# Tuning a nanobody against a Burkholderia DUF2185 protein

The target is a DUF2185 domain-containing protein from Burkholderia, or possibly one domain of it.

Target sequence: MATREWPFPDPQNVAVIADKRILQGQDWIAYVSHDRDDGMWQFHANRTEPLNENDASVVSLKNVTDIDSTVFALSNLPVGWHAWRSSRNSEWKTAENKDC

Starting nanobody, numbered sequentially along the chain: EVQLQASGGGFVQPGGSLRLSCAASGSTSSISSVGWFRQAPGKEREFVSAIKAGRRVRSYYADSVKGRFTISRDNSKNTVYLQMNSLRAEDTATYYCAPPKSALDDDDYAYWGQGTQVTVSS

The predicted pose of the binder on its target:
């Protein structure tokens, strides 16, 4: 029954960037990027302005998935792509991130 | 394959400063993004700072070092620096630089190298 295996190609403890609001339980994950330049993942809350560096922390990918398992649906999101949704219960929309 | 080498550690009194360097060795590839990590004896490896390439260069810091440490990049030398000011005894650790994608707790995920020792003591 290890049927819910870790679906990301990245190890569970890989360093990722996450919005402090998500980590503090004060918001939900609205935007995810899988960065072209370095392969890092970023998880942003529902903000009206771009995430400021001071509003982010570096944590493990497992920490993020423990907080919000809906990001498992993005485990196959290719490097250089990003994802967004309008609510925590909405399906992810994805596209290649040309601005990377 | 890019191999990152950390250097510039040393012995310093509290309140002092050191500048660490992270350079690619065995490769001419440009360093695009670098993370600094540190490990004190008997403690888990922890994130210190990272610099990411992109449309705008972005820098990230652990709360414990904000305002005291500054990460920077010199593209002409393909080198990333960590300027450490106002050093404290609790900053004593072996410092490693690695790709930002490196695992926080796993020695096997990224090639960490030997690191550079920073010792802050009276």
């Amino acid at each position: 029954m290890a049927t819910r295996e870790w679906p990301f190609p990245d190890p569970q403890n890989v360093a990722v960037i996450a919005d402090k609001r998500i980590l503090q339980g004060q918001d939900w994950i609205a935007y995810v990027s899988h960065d072209r330049d370095d392969g890092m993942w970023q998880f942003h809350a529902n903000r009206t302005e771009p995430l400021n560096e001071n509003d982010a922390s570096v944590v493990s990918l497992k920490n993020v998935t423990d907080i919000d398992s809906t990001v498992f649906a993005l485990s196959n999101l290719p490097v250089g792509w990003h994802a967004w949704r309008s609510s925590r219960n909405s399906e992810w929309k994805t596209a290649e991130n040309k601005d990377c | 394959e890019v191999q990152l080498q950390a250097s510039g550690g040393g012995f310093v009194q509290p309140g002092g400063s050191l500048r660490l360097s992270c350079a690619a060795s065995g490769s001419t590839s440009s360093i695009s993004s670098v993370g600094w990590f540190r490990q004190a004896p008997g403690k888990e490896r922890e994130f210190v700072s990272a610099i990411k390439a992109g449309r705008r260069v972005r820098s990230y810091y652990a709360d414990s070092v904000k305002g005291r440490f500054t990460i920077s990049r010199d593209n002409s030398k393909n080198t990333v620096y960590l300027q450490m000011n106002s050093l404290r005894a609790e900053d004593t650790a072996t410092y490693y630089c690695a790709p930002p994608k490196s695992a926080l707790d796993d020695d096997d995920y990224a090639y960490w190298g030997q690191g550079t020792q920073v010792t802050v003591s009276s």

Every structure and change in binding described here is a computed prediction, not a laboratory measurement.

## CDR3 and the target's Asn13

Round 1 makes the swap D105Q in the nanobody's CDR3, where Asp105 only grazes the target's Asn13. The variant outperforms the starting design in silico and becomes the incumbent, the best design so far and the base for further swaps. Gln105 holds no lasting contact in this model. The swap removes a negative charge from a binder facing an acidic surface, but the contacts themselves do not explain the gain.

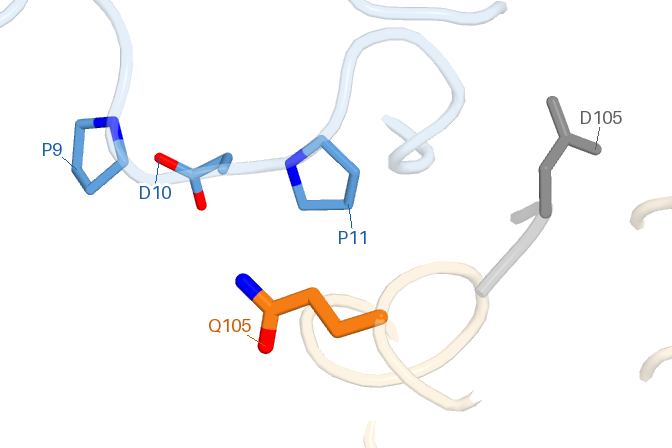
D105Q near the target's Pro9, Asp10 and Pro11, with the old binder laid onto the new pose, the old side chain gray, the new one orange and target residues blue. Throughout, dashed lines are the polar contacts of just the one model drawn; the text goes by what most predictions agree on, which may be fewer bonds.

Round 2 pairs A103D with D107E, at two CDR3 positions that have no stable hold on the target in the incumbent. The pair outperforms in silico, and both swaps are kept. Asp103 rests against the target's Pro11 and Asn13, while Glu107 stays out of contact. The binder's Arg58 gains a salt bridge to target Glu53, and its Pro100 loses its packing on target Met40. The longer side chain at 103 plausibly helps, though neither swap is tested alone.

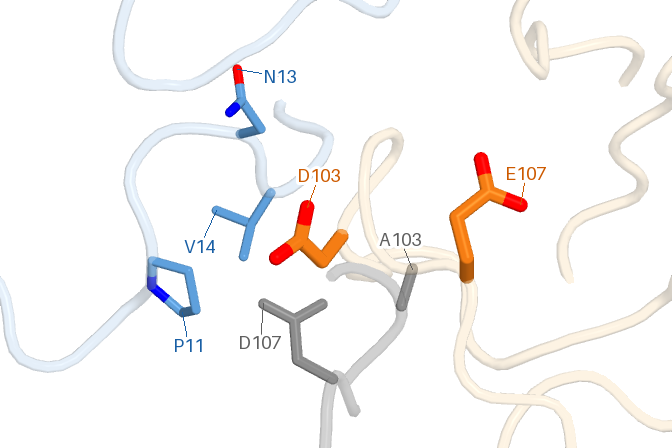
A103D and D107E with the target's Pro11, Asn13 and Val14.

Round 3 tries Q105F on a glutamine that, in the new incumbent, leans on the target's Asn13. In silico, the variant underperforms and is dropped. Phe105 still meets Asn13, and the binder's Lys52 and Tyr60 pick up some packing. However, Lys52 loses a salt bridge to target Asp37, and binder Lys101 comes away from target Val14 and Met40. The bulky ring may unsettle the loop while offering little to a polar asparagine.

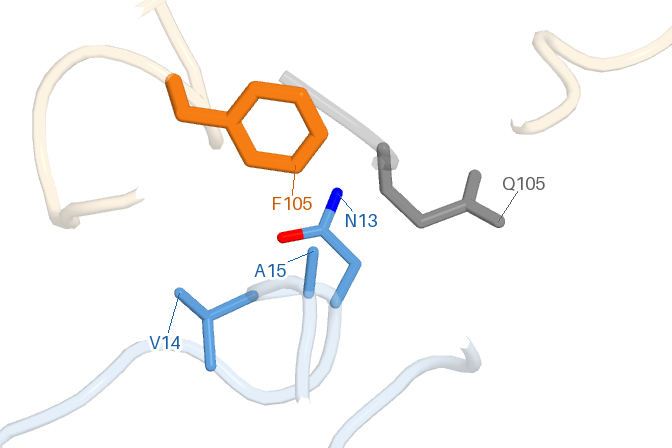
Q105F beside the target's Asn13, Val14 and Ala15, with the old binder laid onto the new pose.

## CDR1 and the target's Asp38

Round 4 combines S33A with Q105F. Ser33, in CDR1, lies against the target's Asp38 and hydrogen-bonds to it, while Gln105 touches target Asn13. This design underperforms the incumbent by a wide margin in silico. Ala33 still reaches Asp38 but has no hydroxyl to bond with, and Phe105 finds no regular partner. The backbone hydrogen bond from binder Ser102 to target Ala15 also goes, as do salt bridges from binder Lys52 and Arg55 to target Asp37 and Asp99. The drop exceeds that of Q105F alone, suggesting that the hydroxyl matters.

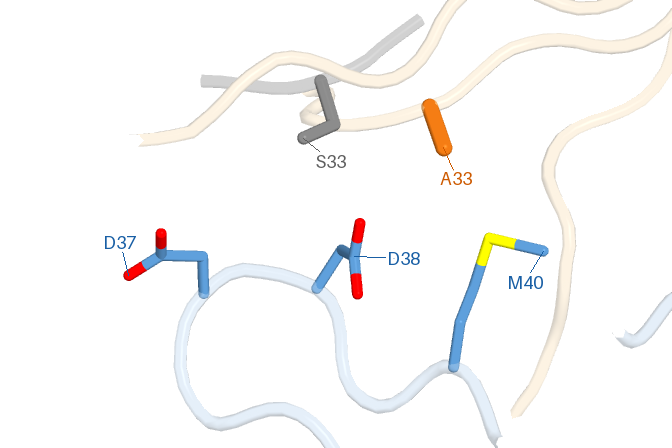
S33A with the target's Asp37, Asp38 and Met40.

Round 5 makes two swaps in CDR1, I31S and S33A. Ile31 has no consistent target contact, whereas Ser33 bonds to the target's Asp38. The result underperforms badly in silico. No reliable binding pose emerges, so there are no new contacts to read, and the cost cannot be divided between the swaps.

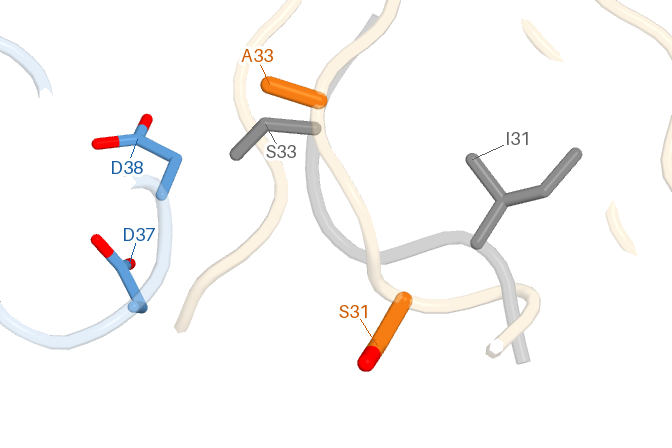
S33A and I31S with the target's Asp37 and Asp38.

Round 6 joins I31S to Q105F, replacing the isoleucine that sits clear of the target and the glutamine that rests on target Asn13. Underperformance in silico is severe. Ser31 also stays clear, and Phe105 keeps the Asn13 contact. The binder gains packing on target Met40 but loses its Lys52 bridge to target Asp37 and its Ser102 backbone bond to target Ala15. Since this fares worse than Q105F alone, Ile31 may help shape CDR1 without touching the target.

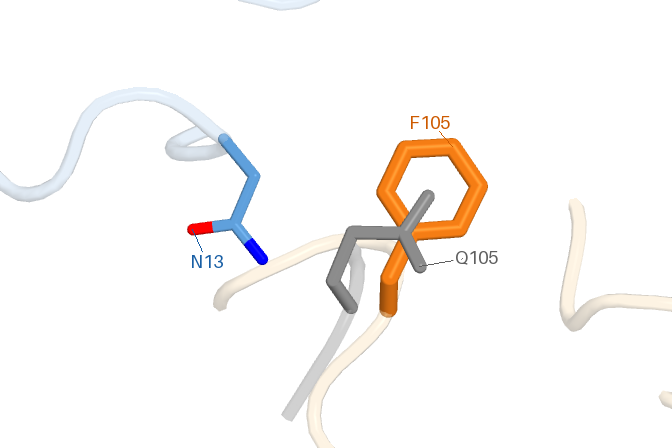
Q105F next to the target's Asn13.

## Contacts around the target's Glu53, Asn13 and Asp38

Round 7 brings R58T together with L104V. Arg58, in CDR2, packs against the target's Glu53, forms a salt bridge with it and hydrogen-bonds to the backbone of target Leu51. Leu104, in CDR3, shares a backbone hydrogen bond with target Asn13. The variant heavily underperforms in silico and yields no trustworthy pose. Threonine lacks arginine's reach and charge, and valine branches closer to the backbone than leucine, so either swap could be responsible.

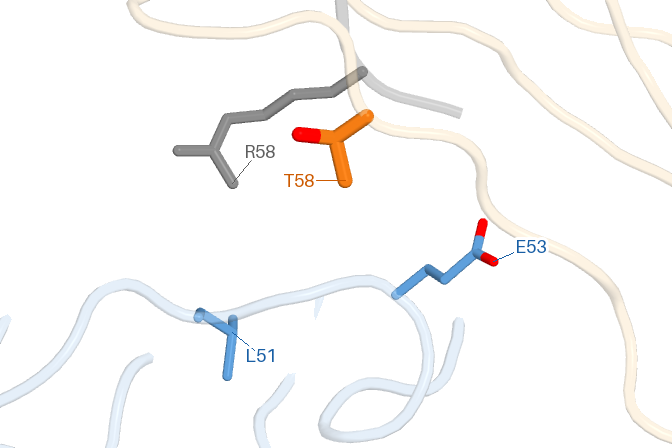
R58T with the target's Leu51 and Glu53.

Round 8 tests R58T alone, replacing the arginine that holds the target's Glu53 and Leu51. It too greatly underperforms in silico. The model again cannot place the nanobody with confidence, so this incumbent seems to depend on the long, positive side chain. R58T is enough to account for the previous result, which leaves the effect of L104V unknown.

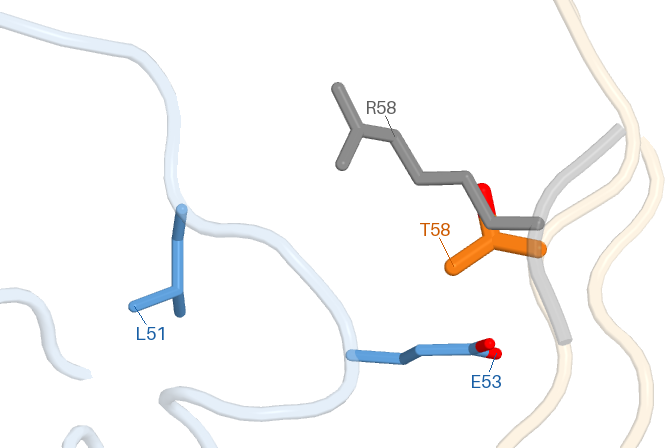
R58T shown against the target's Leu51 and Glu53.

Round 9 shortens two CDR3 side chains with D103S and L104A. Asp103 sits against the target's Pro11 and Asn13, and Leu104 bonds to Asn13 through its backbone. In silico, the pair underperforms sharply. Ser103 keeps the Pro11 contact and adds a hydrogen bond to Asn13, but Ala104 only brushes Asn13. The backbone bonds from binder positions 102 and 104 are both gone, despite a little new packing elsewhere. Side chains can influence where a backbone lies, and these smaller ones probably let the loop slip.

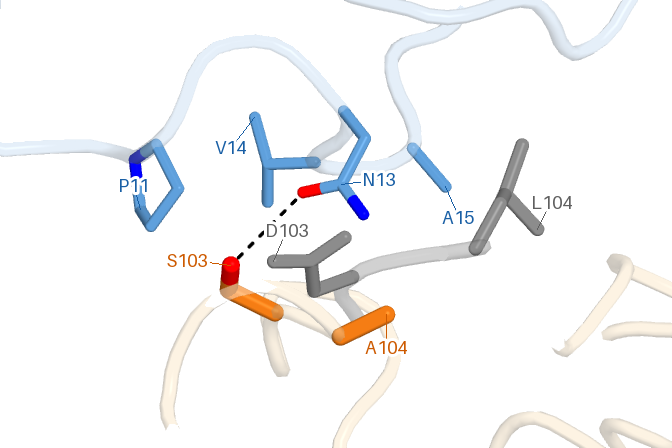
D103S and L104A with the target's Pro11, Asn13, Val14 and Ala15.

Round 10 isolates S33A, at the serine that hydrogen-bonds to the target's Asp38. On its own, the swap strongly underperforms in silico and leaves no dependable pose. Alanine differs from serine only by the hydroxyl, so the bond to the aspartate is the likely loss.

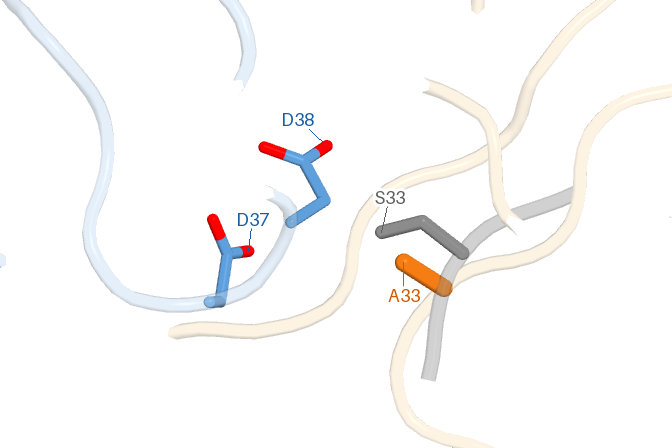
S33A near the target's Asp37 and Asp38.

Round 11 puts R58S in place of the arginine that reaches the target's Glu53 and Leu51. The incumbent stays, as the variant underperforms it by far in silico. Ser58 hardly meets Glu53, and both the salt bridge and the hydrogen bond disappear. As with threonine, a short, neutral side chain appears to cost an anchor that nothing else in this design replaces.

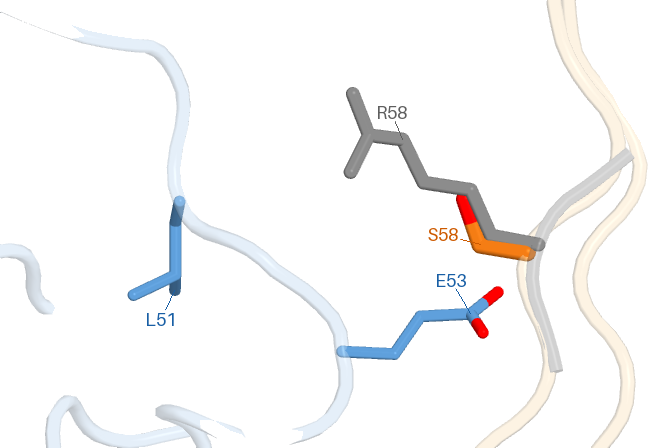
R58S with the target's Leu51 and Glu53.

Round 12 couples R58T with P100L. Arg58 still holds the target's Glu53 and Leu51, while Pro100, in CDR3, only skims target Ala15, Asp38 and Met40. The combination outperforms in silico, and both swaps pass into the new incumbent. Thr58 packs against Glu53, and Leu100 settles on Met40, which the binder's Lys52 now touches as well.

The only difference from round 8 is P100L, so that swap is what turns the result around. Leucine's nonpolar side chain suits methionine, and removing proline may free the loop to fit better. P100L is never tried with Arg58, so whether threonine helps or is merely tolerated remains open.

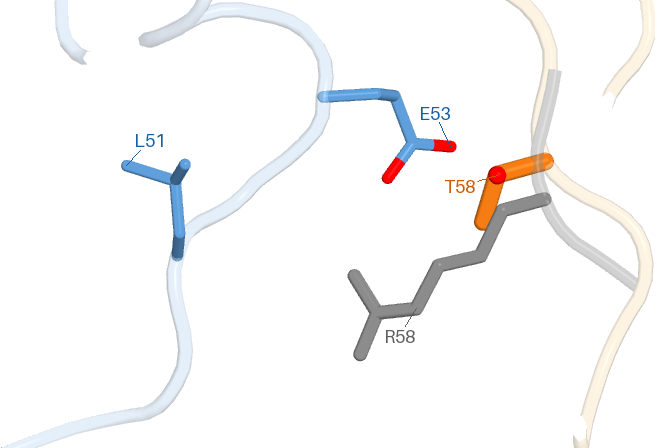
R58T alongside the target's Leu51 and Glu53.

## Across the three loops

Round 13 applies R56K and Q105F. Arg56, in CDR2, forms a salt bridge with the target's Glu53, and Gln105 lies on target Asn13. The design underperforms the new incumbent steeply in silico. Lys56 keeps the charge but no steady contact, perhaps because lysine is shorter, and Phe105 shifts to target Ala15. The binder's Lys101, Ser102 and Asp103 lose contacts with target Met40, Ala15 and Pro11, respectively. Either swap could contribute.

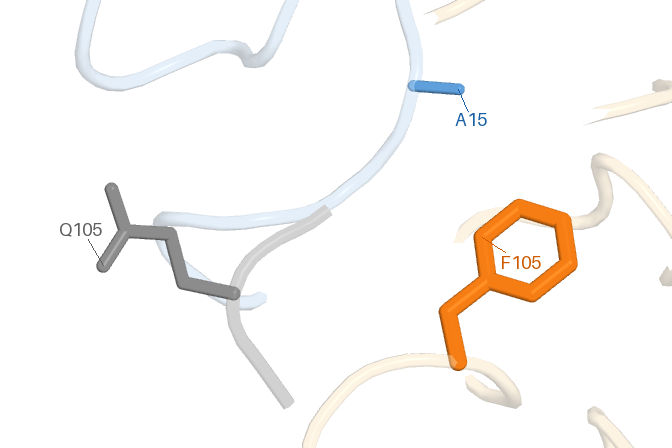
Q105F by the target's Ala15, with the old binder laid onto the new pose.

Round 14 takes Q105F alone, again replacing the glutamine on the target's Asn13. Here it underperforms by a large margin in silico. Phe105 touches Asn13, but the binder's Lys101 loses its salt bridge to target Asp10, its packing on target Val14 and its hydrogen bond to the backbone of target Gly39. As in round 3, the ring seems to disturb a lysine four positions away. R56K therefore cannot be singled out for the previous drop.

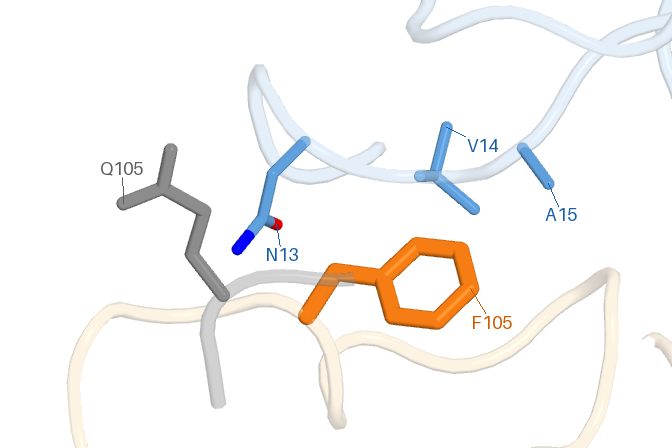
Q105F with the target's Asn13, Val14 and Ala15.

Round 15 revisits I31S with S33A on this incumbent, where Ile31 remains out of contact and Ser33 still bonds to the target's Asp38. Once more the pair underperforms drastically in silico, with no credible pose. The swaps kept in round 12 apparently do not make up for these CDR1 changes.

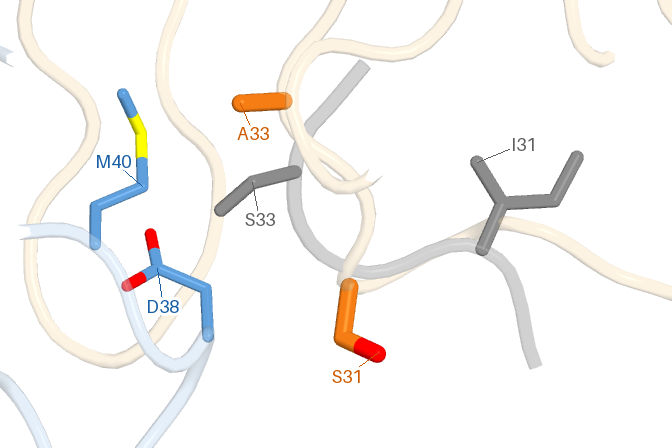
S33A and I31S with the target's Asp38 and Met40.

Round 16 introduces S29F at a CDR1 serine with no persistent target contact. In silico, the variant underperforms by a long way. Phe29 does not engage the target either, and the contacts offer no explanation. An effect on the loop's shape is possible but not shown.

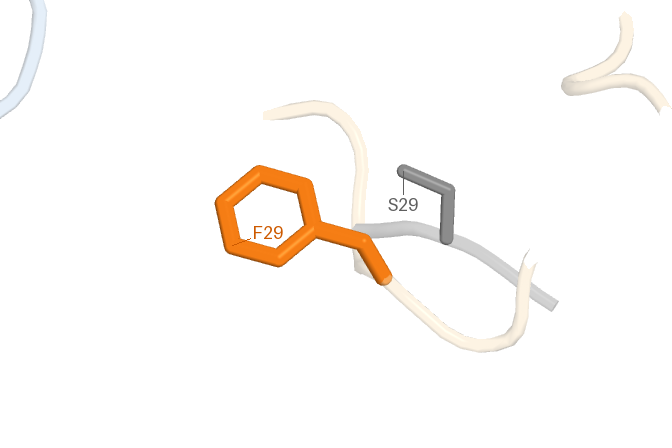
S29F, with no target residue close enough to be drawn.

Round 17 makes K101R and D103F in CDR3. Lys101 forms a salt bridge with the target's Asp10, packs against its Val14, Gly39 and Met40, and hydrogen-bonds to the Gly39 backbone. Asp103 rests on target Pro11. The pair underperforms very markedly in silico. Arg101 keeps all of lysine's contacts and adds a backbone bond to target Ala15, while Phe103 lies on target Ala15 and Val58 instead of Pro11. The backbone bonds from binder Ser102 and Leu104 vanish, along with the salt bridge from binder Asp63 to target Lys20. The larger side chains probably push the loop out of alignment, though their effects cannot be separated.

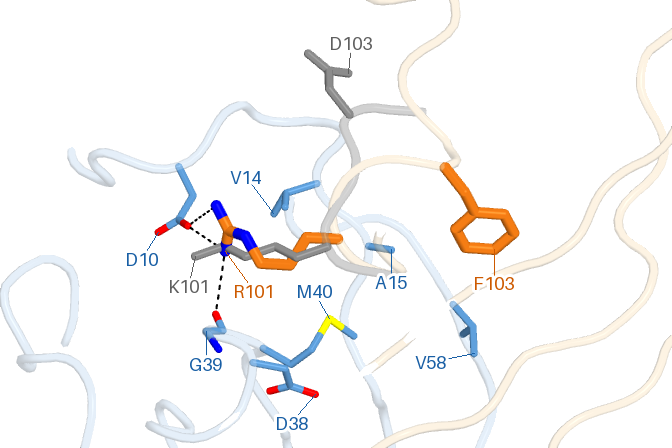
K101R and D103F with the target's Asp10, Val14, Ala15, Asp38, Gly39, Met40 and Val58.

Round 18 tries S33G, at the serine that packs against and bonds to the target's Asp38. It underperforms heavily in silico, and the model finds no convincing pose. Glycine, like alanine, lacks the hydroxyl, which again points to that hydrogen bond as an anchor.

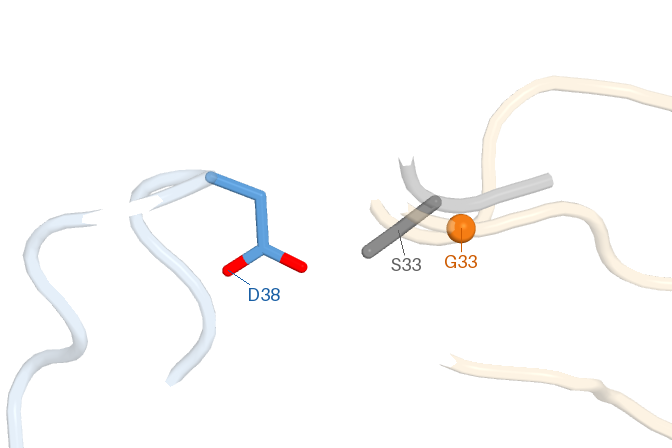
S33G beside the target's Asp38.

## The complex and what the target favors

The best design is the incumbent from round 12, carrying R58T, P100L, A103D, D105Q and D107E. It far outperforms the starting nanobody in silico, and its interface is predicted with confidence.

Final sequence: EVQLQASGGGFVQPGGSLRLSCAASGSTSSISSVGWFRQAPGKEREFVSAIKAGRRVTSYYADSVKGRFTISRDNSKNTVYLQMNSLRAEDTATYYCAPLKSDLQDEDYAYWGQGTQVTVSS

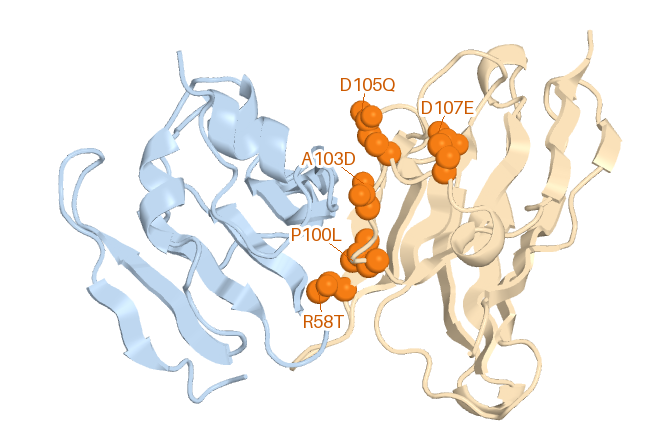
The whole final complex, with the target pale blue, the binder pale orange and side chains that differ from the start as orange spheres.

The predictions favor a binder that meets this target's acidic residues with hydrogen-bond donors and positive charges. The clearest case is the small hydroxyl side chain of Ser33 against target Asp38. The binder's Lys52 pairs with target Asp35 and Asp38, Arg56 with target Glu53, and Lys101 with target Asp10, though none of these three is swapped alone. The framework contributes too, with Phe47 and Tyr60 covering target Val58, Tyr60 also lying on target Ile17, and Asp63 pairing with target Lys20.

In CDR3, the models favor nonpolar leucine at 100 against target Met40, aspartate at 103 by target Pro11, and neutral, polar glutamine at 105 by target Asn13. Ser102 and Leu104 should keep their backbone bonds to target Ala15 and Asn13, since every variant seen to lose the Ser102 bond fares far worse.

The predictions argue against removing the hydroxyl at 33, placing phenylalanine at 29 or 105, and shortening Arg58 while Pro100 remains. With less certainty, because these swaps come only in pairs, they also disfavor serine at 31 and changes that shrink positions 103 and 104 or enlarge positions 101 and 103.